The target is a Roadblock/LAMTOR2 domain-containing protein from an unclassified Polaromonas.

Target sequence: MNTQHISTVLADMALTPGVKACALVDSATGMVYLSAGQHPQIDAIAEAASDYWRLHERSGSPFAKLGPLQAISMIHRDGVLSLMPCGKGIVMATLSARMALDTADWFRQVGELGRLIGQG

Starting nanobody (VHH), numbered sequentially along the chain: QLQLVESGGGLVQAGGSMRLSCAASRNGLVRPTGWHRQAPGKQRELVAKIIAGETDYADSVKGRFTISRDNTKNTVYLQMNSLKVEDTAVYYCAAFNYLSDEYYWGQGTQVTVSS

Every structure and binding outcome here is a computed prediction, not a measurement.

The first design makes A52G in the binder's CDR2, where the alanine's backbone hydrogen-bonds to target D12. The binder bearing A52G is predicted to stick to the target less well than the starting sequence, which remains the working design. Glycine keeps the backbone bond, so the cost probably comes from losing the methyl group or loosening the loop.

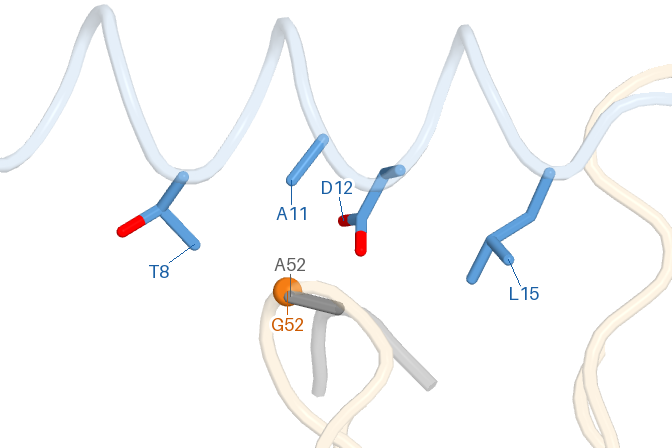
A52G beside target T8, A11, D12 and L15, with the old side chain in gray, the new one in orange and target residues in blue. Each close-up shows one of several predicted models, with close polar atoms joined by dashes; some don't hold up in repeat predictions, and the text doesn't count them.

Next is S100Y, at a CDR3 serine with no lasting contact with the target. Per the model, binding moves sharply downward. The variant cannot be placed on the target with confidence, and since the serine had no contact to lose, the contacts don't explain the drop.

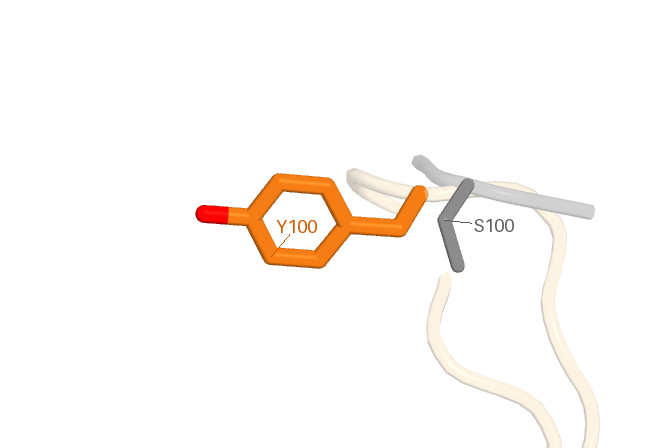
S100Y laid onto the working design's pose, with no target residue close enough to draw.

G53D changes a CDR2 glycine that only grazes target D12 and L15. Under this mutation, predicted affinity falls steeply. No reliable binding pose emerges. A plausible reason is that the new carboxylate sits badly between the negative charge of D12 and the hydrophobic side chain of L15.

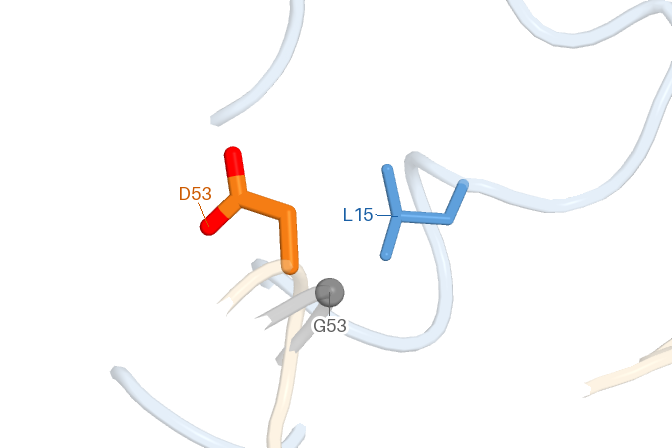
G53D beside target L15.

T33V, A52V and S100Y come together. Of the original residues, only A52 has a steady contact, its backbone bond to target D12. The computed outcome is a large loss of binding, and the complex has no well-defined arrangement. S100Y was damaging alone and could account for this, so the design says little about either valine.

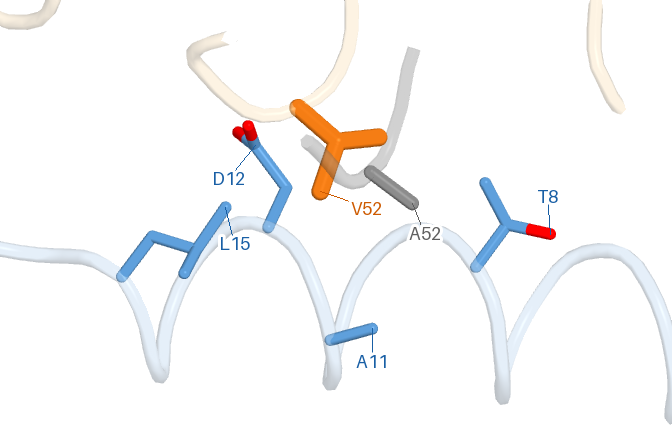
A52V with target T8, A11, D12 and L15.

Y98T replaces a CDR3 tyrosine that lies against target H5, T8, V9 and L116 and makes a backbone hydrogen bond to H5. Given Y98T, the binder is expected to bind far worse. The model no longer settles on a pose. Threonine is probably too short to span the two helical stretches that the ring bridges.

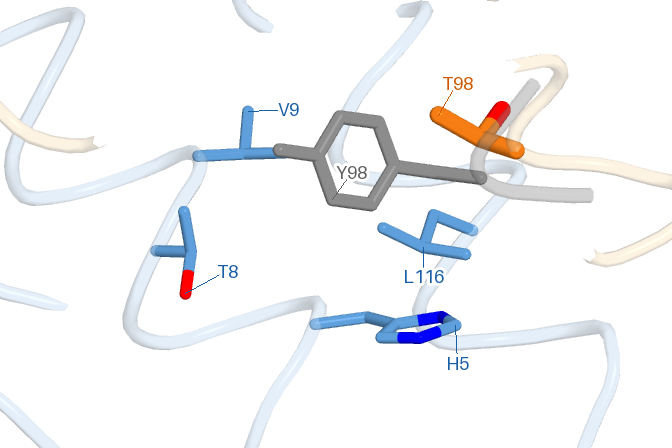
Y98T laid onto the working design's pose, near target H5, T8, V9 and L116.

Another design combines A52H, F96K and Y98S. Binder A52 bonds to target D12, F96 in CDR3 rests on target H5, and Y98 covers the patch just described. In this variant, the modelled bond with the target is much weaker than in the working design. There is no dependable pose to inspect. Removing both aromatic rings around H5 is a likely cause, though the mutations can't be separated here.

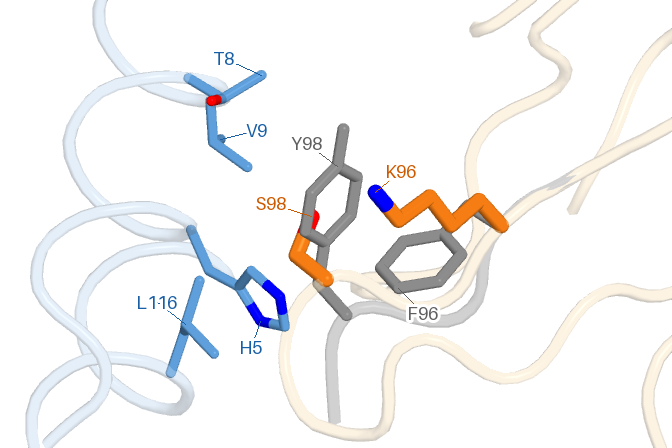
Y98S and F96K laid onto the working design's pose, near target H5, T8, V9 and L116.

F96T alone replaces the ring resting on target H5. The binder bearing it is predicted to stick far less well, and its placement becomes uncertain. A small, beta-branched side chain may fail to fill the ring's space or to support the shape of CDR3.

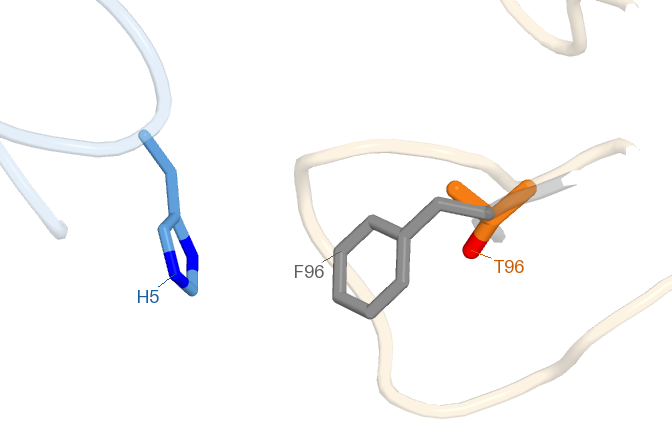
F96T beside target H5.

Still on the starting sequence, the next design makes P32L, A52V and G53R. P32 in CDR1 has no steady target contact, A52 has its backbone bond to target D12, and G53 skims target D12 and L15. Per the model, binding moves upward, and all three mutations are carried into the working design.

V52 now nestles against target A11, D12 and L15, and R53 lies along L15, while L32 stays out of contact. Elsewhere, binder L29 reaches target L113, binder R31 hydrogen-bonds to target Q109, and framework R69 forms a salt bridge with target D12. Binder N71 loses its bond to the D12 backbone, and binder R26 no longer sits near the like charge of target R108. Fuller hydrophobic coverage and better charge pairing could explain the gain, but no single mutation can take the credit.

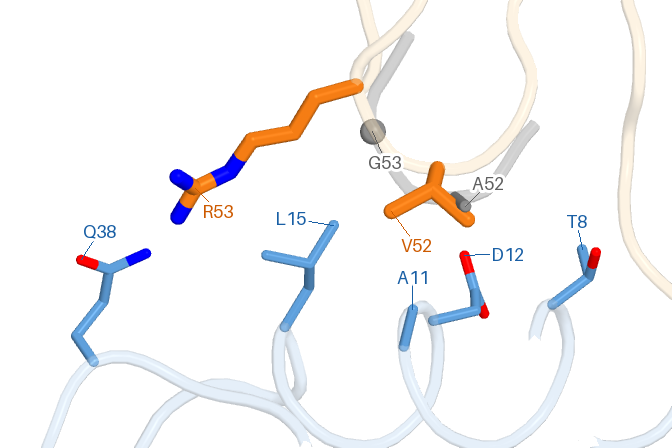
A52V and G53R with target T8, A11, D12, L15 and Q38.

S100Y is then tried on this new background, where the serine still has no stable partner on the target. Under the mutation, computed affinity moves downward. The tyrosine finds no partner either, so any explanation is indirect, perhaps a bulky residue disturbing the CDR3 loop.

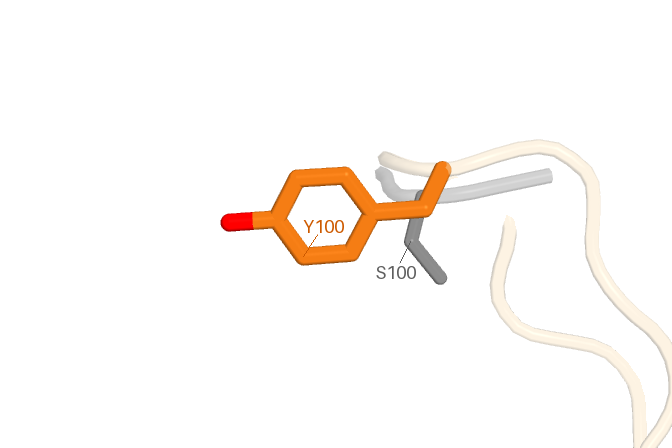
S100Y, with no target residue within drawing distance.

Y98Q changes the tyrosine that now lies against target H5, T8 and V9 and retains its backbone bond to H5. The predicted outcome is a loss of binding. The nanobody docks differently, with Q98 hydrogen-bonding to target D26 and Y33 and touching target Y33 and I90. As with threonine, this suggests that the ring helps hold the binder at its original site.

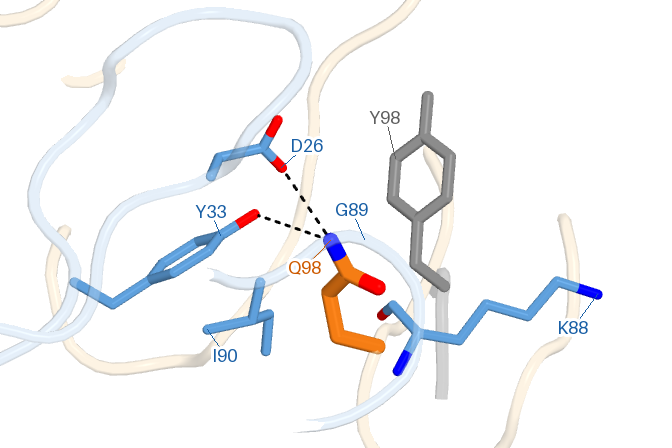
Y98Q, with the earlier binder laid onto the variant's pose, near target D26, Y33, K88, G89 and I90.

L99T alters a CDR3 leucine that sits against target R115 and L116 and makes a backbone hydrogen bond to target Q119. Given L99T, the binder is expected to bind much worse. T99 only brushes target E112, L116 and Q119. Binder R31 also loses its packing against target D12, and new contacts from binder R26, L29 and N71 do not compensate. Leucine's longer nonpolar side chain probably suits this helix face, where it can meet both L116 and the aliphatic part of R115.

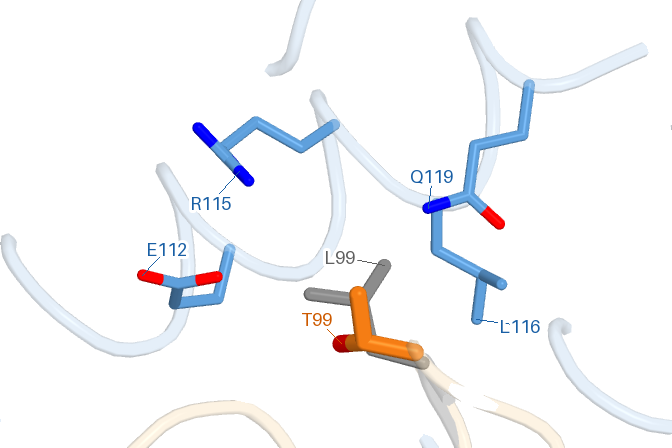
L99T with target E112, R115, L116 and Q119.

F96H returns to the phenylalanine resting on target H5. In this variant, the predicted bond with the target is stronger, so F96H joins the working design. H96 itself has no steady target contact. Binder R26 now meets target D105, and binder L29 gains target V9 and M13 while leaving L116. Binder V52 and Y98 give up target L15 and T8, respectively. Histidine may preserve a ring's support for the loop, which threonine could not, while letting CDR1 seat better, but the contacts don't establish that.

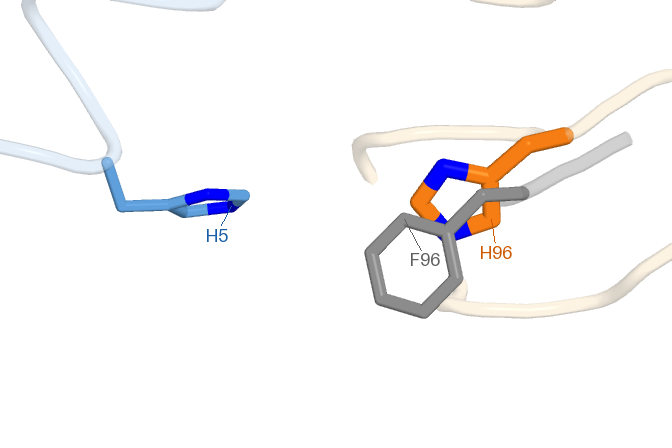
F96H beside target H5.

The next design combines two reversions, L32P and V52A, with L99Y. Binder L32 has no steady contact, V52 touches target A11 and D12, and L99 lies against target E112, R115 and L116. The modelled outcome is a large loss of binding. No convincing pose remains. Lost valine packing or an oversized residue at 99 could be responsible, but neither is isolated.

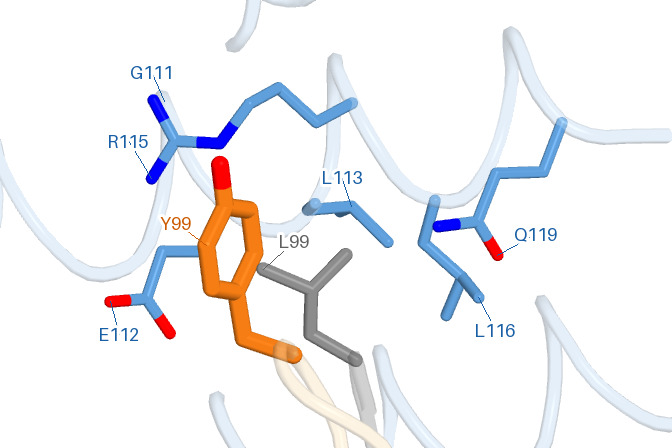
L99Y laid onto the working design's pose, near target E112, L113, R115, L116 and Q119.

V52H alone swaps the valine against target A11 and D12. The binder bearing V52H is predicted to stick far worse than the working design, and the model cannot place it reliably. Taken with the glycine result, this suggests a tight spot that favors a small nonpolar side chain and has little room for an imidazole.

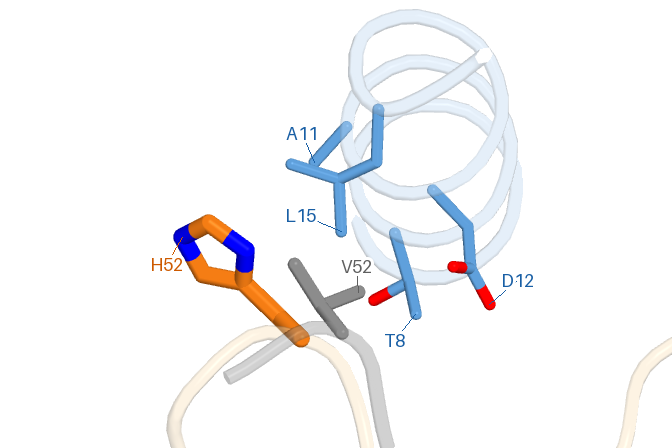
V52H laid onto the working design's pose, near target T8, A11, D12 and L15.

R26T changes the CDR1 arginine that leans on target D105. Per the model, binding moves steeply downward. T26 has no lasting target contact and binder L29 loses target Q109, although binder V52 regains target L15 and framework T72 meets target P17. Arginine's reach, and perhaps its positive charge near D105, may hold down this edge of the interface.

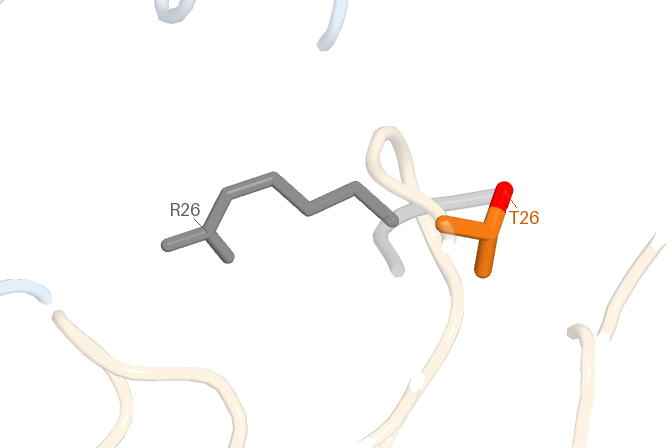
R26T, with the earlier binder laid onto the variant's pose and no target residue close enough to draw.

R31N replaces a CDR1 arginine that lies against target D12, forms a salt bridge with it and hydrogen-bonds to target Q109. Under R31N, predicted affinity drops sharply. The pose becomes uncertain, probably because a short, neutral asparagine can neither pair with the charge of D12 nor span the gap to Q109.

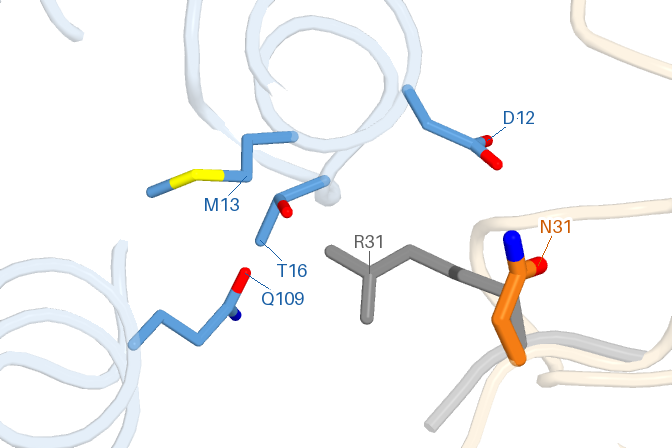
R31N laid onto the working design's pose, near target D12, M13, T16 and Q109.

The best design overall carries P32L, A52V, G53R and F96H. It is predicted to bind far better than the starting nanobody, and its interface is modelled with confidence.

Final sequence: QLQLVESGGGLVQAGGSMRLSCAASRNGLVRLTGWHRQAPGKQRELVAKIIVRETDYADSVKGRFTISRDNTKNTVYLQMNSLKVEDTAVYYCAAHNYLSDEYYWGQGTQVTVSS

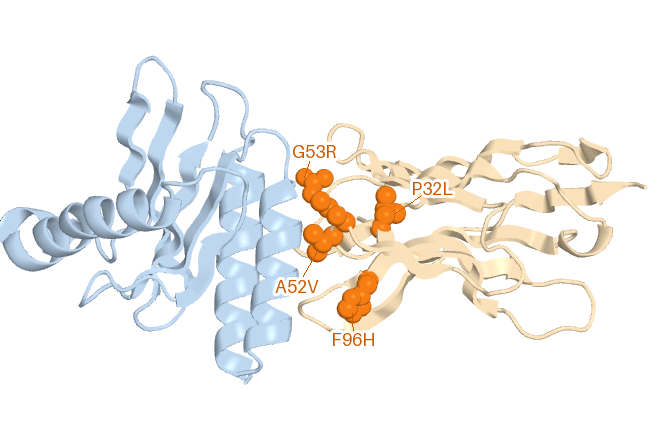
The whole final complex, with the target in pale blue, the binder in pale orange and side chains that differ from the start as orange spheres.

The predictions favor a binder that bridges two helical stretches of the target, H5 to L15 and D105 to Q119. Target D12 is the polar focus, with salt bridges from binder R31 and R69 and a hydrogen bond from Y98. Binder R31 also reaches target Q109, while the hydrophobic L29 spans both helices at target V9, M13, Q109, E112 and L113. Around them, the model prefers tyrosine at 98 against target H5 and V9, leucine at 99 against target E112, R115 and L116, and a long arginine at 26 beside target D105. In CDR2, a compact valine at 52 and arginine at 53 are favored as a set with L32 in CDR1. At 96, histidine does best of the residues tried, despite having no steady contact.

The predictions argue against an acid at binder position 53, glycine or histidine at 52, threonine at 96, tyrosine at 100, and smaller polar replacements for R26, R31, Y98 or L99.